# Fitting a nanobody to a Streptomyces DUF6221 protein

How does a binder grip helices on which charged side chains lie beside small and nonpolar ones? Covering nonpolar surface can favor association, but taking water away from a charged group carries a cost unless another partner replaces it. This site, on a DUF6221 family protein from Streptomyces, poses that problem for a 125-residue nanobody. All structures and binding effects here are computed rather than measured, and they may be mistaken.

Target sequence: MDDLVRWLGEQLDEDERIAKAATPGPWHARDDGVVSDDGVHWPVAYTDARLGSADVVHISEHDPTRLFNEITFKCKLHAWALNSLRREAPDQVEMVIRLIAETYRHRPGYREEWRA

Starting nanobody: QVQLVETGGGLVQTGGSLRLSCKASGRTSDIKTMGWFRQAPGKERDFVAKINLVVDLTTYADSVKGRFTISRDNASNMVYLLMNNLKPEDTAVYYCAASEYMLLTRVGVGDFDYWGQGTQVTVSS

Structure prediction before any mutation:
Amino acid sequence: MDDLVRWLGEQLDEDERIAKAATPGPWHARDDGVVSDDGVHWPVAYTDARLGSADVVHISEHDPTRLFNEITFKCKLHAWALNSLRREAPDQVEMVIRLIAETYRHRPGYREEWRA
Amino acid sequence: QVQLVETGGGLVQTGGSLRLSCKASGRTSDIKTMGWFRQAPGKERDFVAKINLVVDLTTYADSVKGRFTISRDNASNMVYLLMNNLKPEDTAVYYCAASEYMLLTRVGVGDFDYWGQGTQVTVSS
């Protein structure tokens, strides 16, 4: 449990690092690319015009603004779980932590015994 | 811009206590974590304690666990470090630090965006 909690915190910190290093959101789709509209239109990515606009929509919807919101949500659940481990339902709280951690199972150091 | 001002440092005997205070001012709405570092003579600046202001999660360096307590007052933008059972090895300049990041595990100097000027704590034998 302590190893899982520490490892999950590390993944949330890494997500935050990646999001902060990227061109700030919000991002918007254009015909053949993605731009940032934080008061200046910066190019973020170019896509092959032959592939249509679906990729640019997907990219623009997964910008740093969205990731910060997801990180904040996961941090609040993580903190609630840690505070609640001193209470009556440790198995249910552990399940929440395991479920959050599954969103990072692609990362180095994930242990399959943590699977919920 | 965020400004941090520390107070409460001084000279104290081994076994004594001090409470450090840090006042944050300026654009503080984006600050998510505040903490304390210390730098002994000839040493690097080392992590002491932090508090995540979004979820109230506290983290301490192993060398201070059980002796130091970090807390905050939301209404006044104050963060405190209560230092009990002080030892000569706690002698250092103590710096308040702030970050726009959640910092669930990170405790590096480079993870903090804003710094105070520091306050001296001296623990006599």

Numbering is sequential along each chain rather than antibody-specific. Every substitution is in the nanobody, and each mutant is compared with the template, the best design so far.

At the start, the binder's CDR2 loop rests Val55 on target Lys76 and Ala79. Its CDR3 loop runs along the target from Gly9 to Lys20 and reaches Cys75, with backbone hydrogen bonds to Asp13 and Glu16.

## p.Tyr101His and p.Leu104Ile

What follows from a smaller ring and a shifted branch in CDR3? The mutant ranks about level with the template, which stays. His101 lies against target Glu16 and Lys20, as tyrosine does. Ile104 loses target Leu12 but retains Gly9, Cys75 and the backbone bond to Asp13.

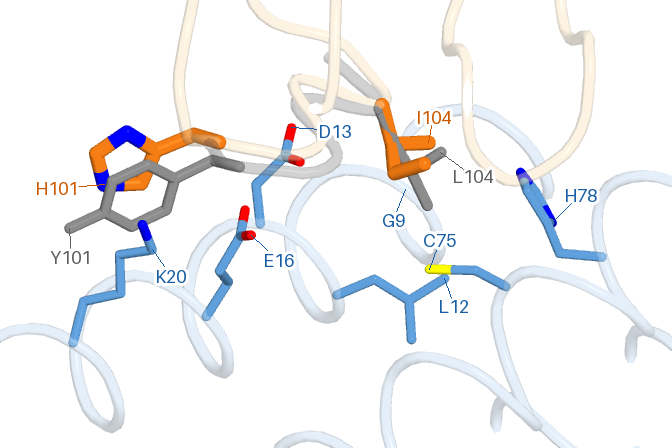
Substitutions p.Leu104Ile and p.Tyr101His near target Leu12, Glu16 and Lys20, with old side chains gray, new ones orange and target residues blue. Throughout, dashed lines are the polar contacts of just the one model drawn; the description keeps to bonds found in a majority of the models.

## p.Val54Leu and p.Arg106Tyr

How does a longer CDR2 side chain combine with an uncharged ring in CDR3? Predicted binding is essentially unchanged, and the template stays. Leu54 settles against target Lys76, which valine only grazes. Tyr106 gives up a salt bridge to target Glu14 but also removes a positive charge near Arg17. Binder Lys32 gains a salt bridge to target Glu16, so gains and losses may cancel.

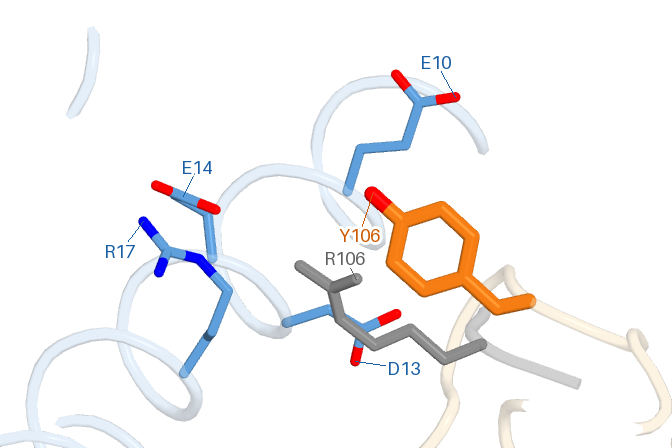
Substitution p.Arg106Tyr near target Asp13, Glu14 and Arg17.

## p.Leu104Phe and p.Thr105Trp

What do neighboring aromatic residues do in CDR3? The ranking hardly moves, so neither is kept. Phe104 adds packing on target Asp13 and Ile71. Trp105 reaches target Arg6 but loses threonine's side-chain hydrogen bond to Asp13, which may offset the added surface.

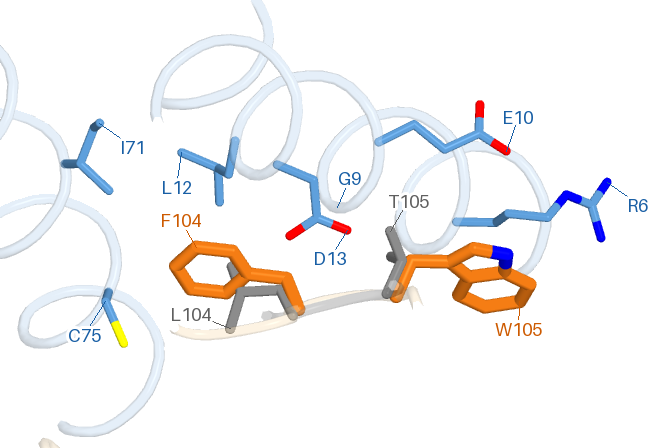
Substitutions p.Leu104Phe and p.Thr105Trp near target Arg6, Asp13 and Ile71.

## p.Val55Ala and p.Leu104Phe

How does that phenylalanine fare alongside a smaller CDR2 residue? The pair is predicted to boost binding greatly and becomes the template. Phe104 again reaches target Ile71, while Ala55 trades Ala79 for Cys75 and keeps Lys76. Binder Val54 now meets target Cys75, and binder Leu57 meets Ala79. Trimming position 55 may let CDR2 seat more closely, but neither substitution can take the credit alone.

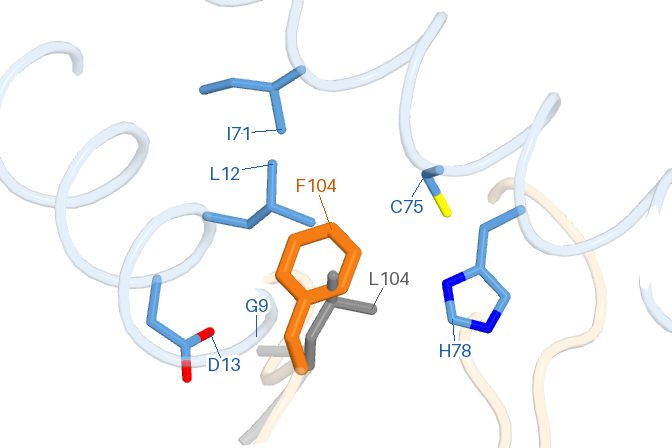
Substitution p.Leu104Phe among target Gly9, Leu12, Ile71 and Cys75.

## p.Phe104Glu

What happens when this CDR3 ring becomes an acid? The mutant ranks lower and is dropped. Glu104 keeps the backbone bond to target Asp13 but no longer packs on that residue or Ile71. A carboxylate is probably costly beside nonpolar Leu12 and acidic Asp13.

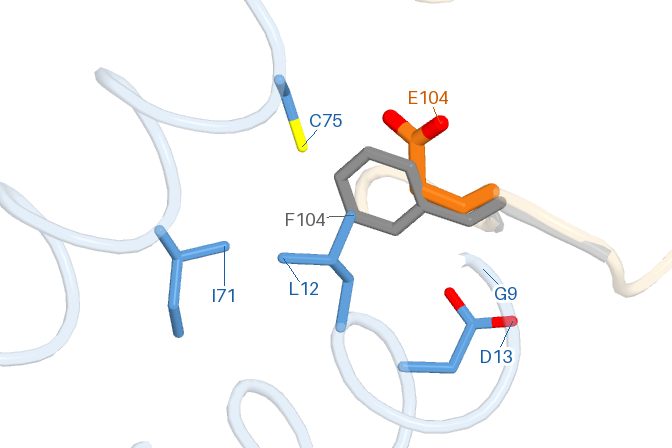
Substitution p.Phe104Glu near target Leu12, Asp13 and Ile71.

## p.Leu103Lys

What does a positive charge do at this CDR3 position? It is predicted to diminish binding sharply, so leucine stays. Both residues only brush target Asp13 and Glu16, and lysine forms no salt bridge. Binder Val54 loses target Cys75, but the contacts hardly explain so large a drop. Leucine may help shape the loop.

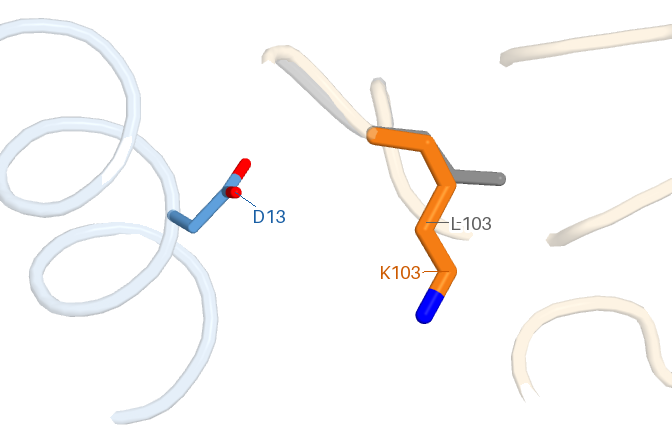
Substitution p.Leu103Lys near target Asp13.

## p.Tyr101Gly and p.Thr105Gly

How does CDR3 respond to losing these side chains? The mutant ranks far lower, leaving the template in place. Gly101 scarcely reaches target Glu16 and Lys20. Gly105 loses threonine's packing on target Gly9 and Glu10 and its hydrogen bonds to Asp13. Glycine may also loosen the loop, and each position's share is unknown.

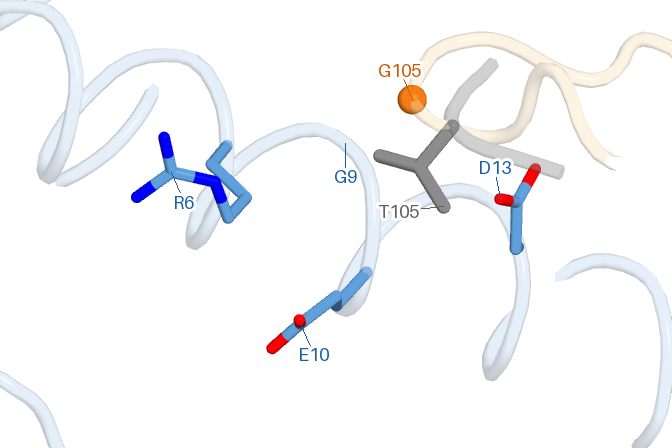
Substitution p.Thr105Gly near target Gly9, Glu10 and Asp13.

## p.Leu57Tyr

What does a phenol ring do here in CDR2? It is predicted to diminish binding and is not kept. Tyr57 lies on target Leu82 instead of Ala79, while binder Val54 loses Cys75 and binder Ala55 loses Lys76. The ring may nudge the loop out of place.

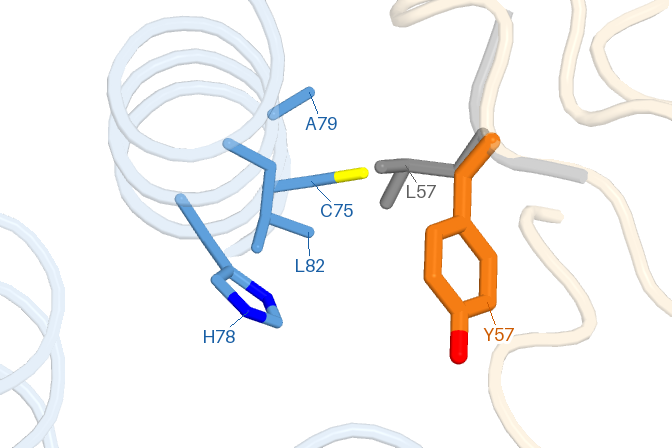
Substitution p.Leu57Tyr near target Ala79 and Leu82.

## p.Ala55Tyr

And the same ring at CDR2 position 55? This mutant ranks lower, so alanine stays. Tyr55 keeps target Cys75 and swaps Lys76 for Ala79, which binder Leu57 then loses. The bulky side chain seems to compete with its neighbor.

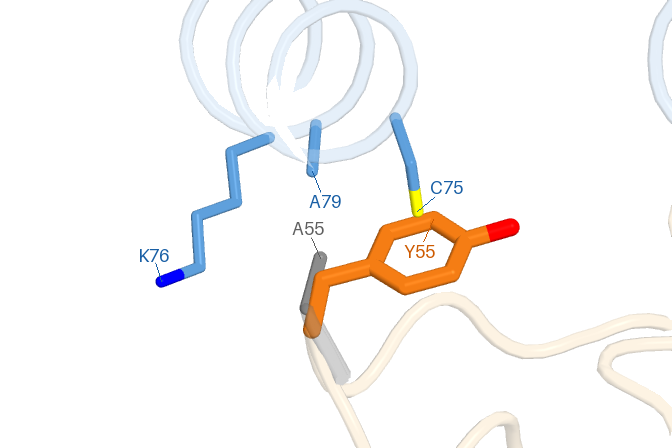
Substitution p.Ala55Tyr near target Cys75, Lys76 and Ala79.

## p.Leu57Lys

How does a flexible, charged residue compare with this CDR2 leucine? Lysine is predicted to diminish binding, and the template stands. Lys57 abandons target Ala79 without finding a lasting partner, and binder Ala55 loses Cys75 and Lys76. This nonpolar spot probably offers the charge nothing in exchange for water.

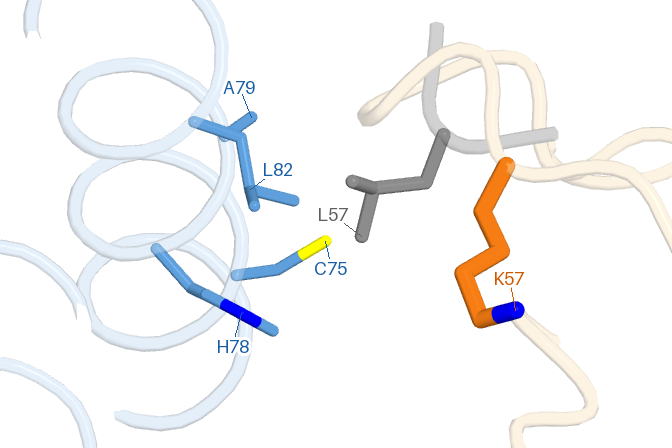
Substitution p.Leu57Lys near target Cys75 and Ala79.

## p.Tyr101Phe

What does removing this CDR3 hydroxyl do? The mutant ranks much the same, and the template is retained. Phe101 covers target Glu16 and Lys20 just as tyrosine does, suggesting that the hydroxyl adds little.

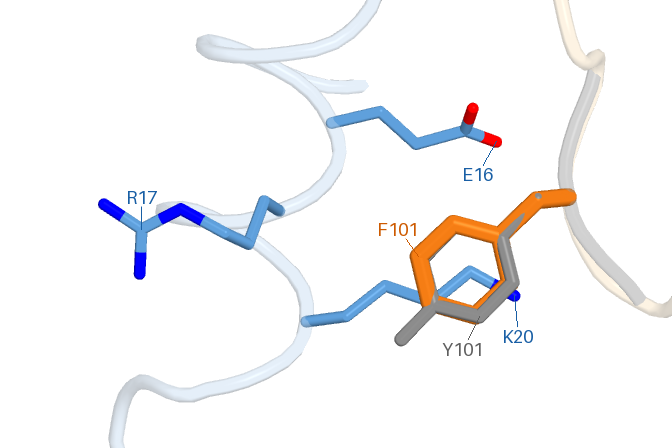
Substitution p.Tyr101Phe near target Glu16 and Lys20.

## p.Tyr101Gln and p.Thr105Met

What comes of placing an amide and a thioether in CDR3? Together they rank lower and are set aside. Gln101 still lies on target Glu16 and Lys20, though binder Glu100 loses its backbone hydrogen bond with Lys20. Met105 reaches target Arg6 but forfeits the side-chain bond to Asp13. Either substitution could be responsible.

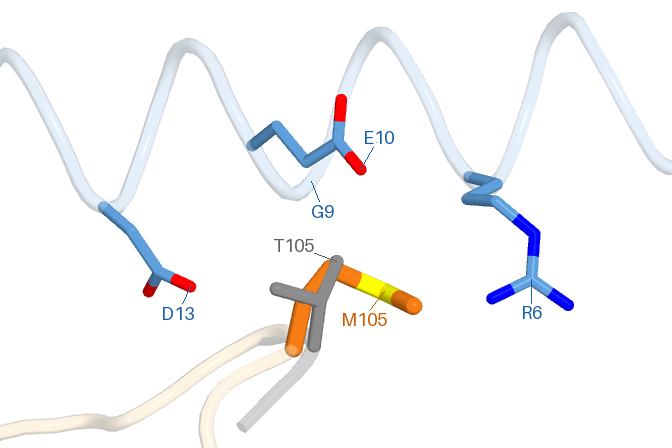
Substitution p.Thr105Met near target Arg6 and Asp13.

## p.Tyr101Leu

How does an aliphatic side chain compare with this CDR3 ring? Leucine is predicted to boost binding and joins the template. It still packs on target Glu16 and Lys20, whose carbon stems can accept nonpolar partners. Binder Glu100 exchanges its backbone bond with Lys20 for a salt bridge, and binder Leu103 gains a backbone bond to Glu16. Leucine's shape may let these neighbors settle better.

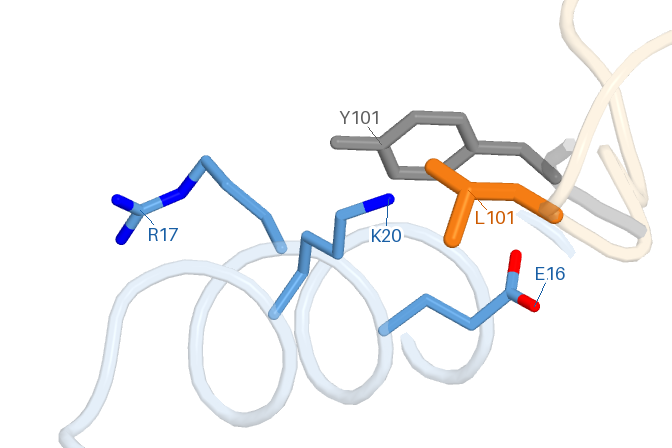
Substitution p.Tyr101Leu near target Glu16 and Lys20.

## p.Leu57Phe and p.Leu103Val

What results from a ring in CDR2 and a shorter side chain in CDR3? The mutant ranks far lower and is dropped. Phe57 spreads from target Ala79 onto Cys75, His78 and Leu82, while Val103 loses the backbone bond to Glu16. Valine branches next to the backbone and may distort the loop, though its effect is not isolated. More contact does not guarantee a higher rank.

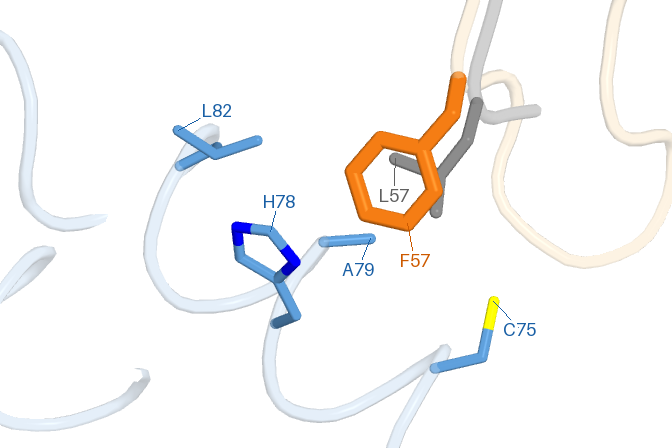
Substitution p.Leu57Phe near target Cys75, His78, Ala79 and Leu82.

## p.Leu101Lys and p.Phe104His

How do more polar residues fare at these CDR3 positions? They are predicted to diminish binding greatly, so the template holds. Lys101 largely withdraws from target Glu16 and Lys20, and binder Glu100 loses its salt bridge. His104 gains target Asp13 packing but loses Glu16 and Ile71. Repulsion from Lys20 and poorer nonpolar cover could both contribute.

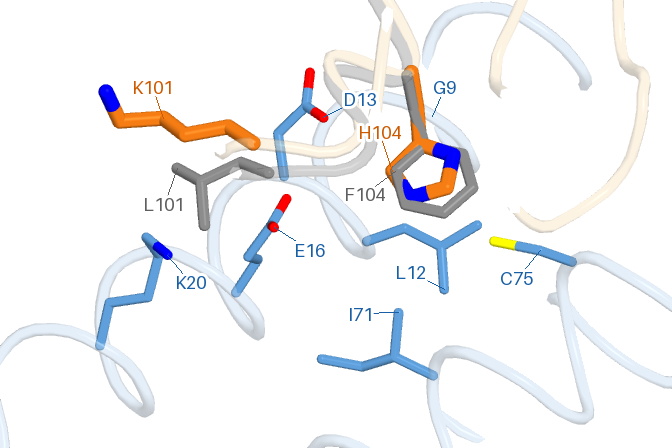
Substitutions p.Phe104His and p.Leu101Lys near target Glu16, Lys20 and Ile71.

## p.Met102Ile

What does a branched residue do in place of this CDR3 methionine? The mutant ranks higher and becomes the template. Ile102 keeps the backbone bond to target Glu16 and packing on Glu16 and Cys75, but loses Ile71 and Thr72. The contacts do not explain the gain; a stiffer side chain may cost less to order.

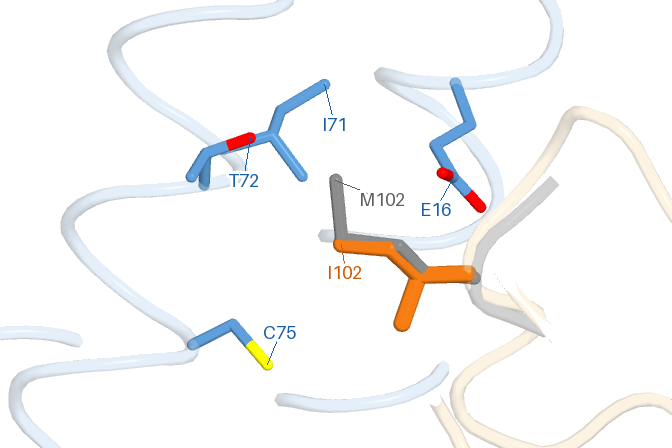
Substitution p.Met102Ile near target Glu16, Ile71, Thr72 and Cys75.

## p.Phe104Tyr

What does adding a hydroxyl to this CDR3 ring do? It is predicted to diminish binding, so phenylalanine stays. Tyr104 trades target Ile71 for His78, and binder Leu101 loses target Phe68. The hydroxyl gains no hydrogen bond to the target and may redirect the ring.

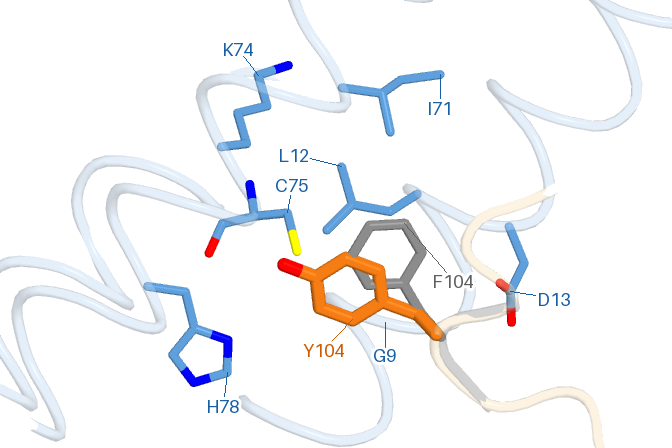
Substitution p.Phe104Tyr near target Ile71, Cys75 and His78.

## What this target wants from a binder

The best design carries p.Val55Ala, p.Tyr101Leu, p.Met102Ile and p.Leu104Phe. It ranks far higher than the start, and its interface is predicted with confidence.

Final nanobody: QVQLVETGGGLVQTGGSLRLSCKASGRTSDIKTMGWFRQAPGKERDFVAKINLVADLTTYADSVKGRFTISRDNASNMVYLLMNNLKPEDTAVYYCAASELILFTRVGVGDFDYWGQGTQVTVSS

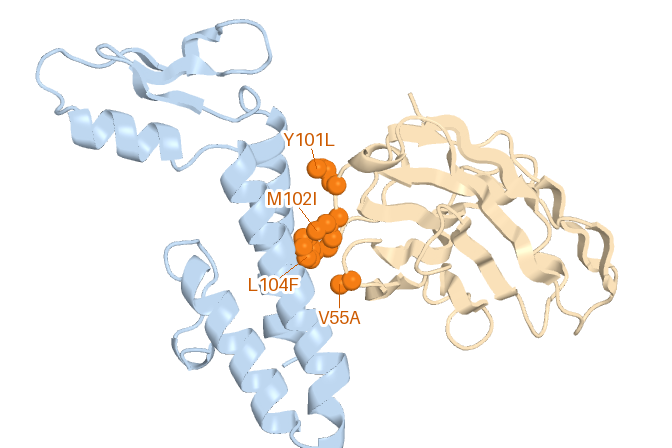
The final complex, with the target pale blue, the binder pale orange and side chains that differ from the start as orange spheres.

The predictions favor nonpolar CDR3 side chains on a backbone that hydrogen-bonds to target Asp13 and Glu16. Binder position 104 suits phenylalanine against target Gly9, Leu12, Ile71 and Cys75. Position 101 suits leucine against target Glu16, Lys20 and Phe68, and position 102 suits isoleucine against Glu16 and Cys75. Binder Leu103 is worth keeping despite its sparse packing. Binder Thr105 and Glu100 supply polar links to target Asp13 and Lys20, respectively, though neither is tested alone.

In CDR2, the predictions favor modest nonpolar residues: binder Val54 and Ala55 at target Cys75, and binder Leu57 at Ala79. They argue against tyrosine at 55 or 57, lysine at 57 or 103, glutamate or tyrosine at 104, and glycine at 101 and 105 together.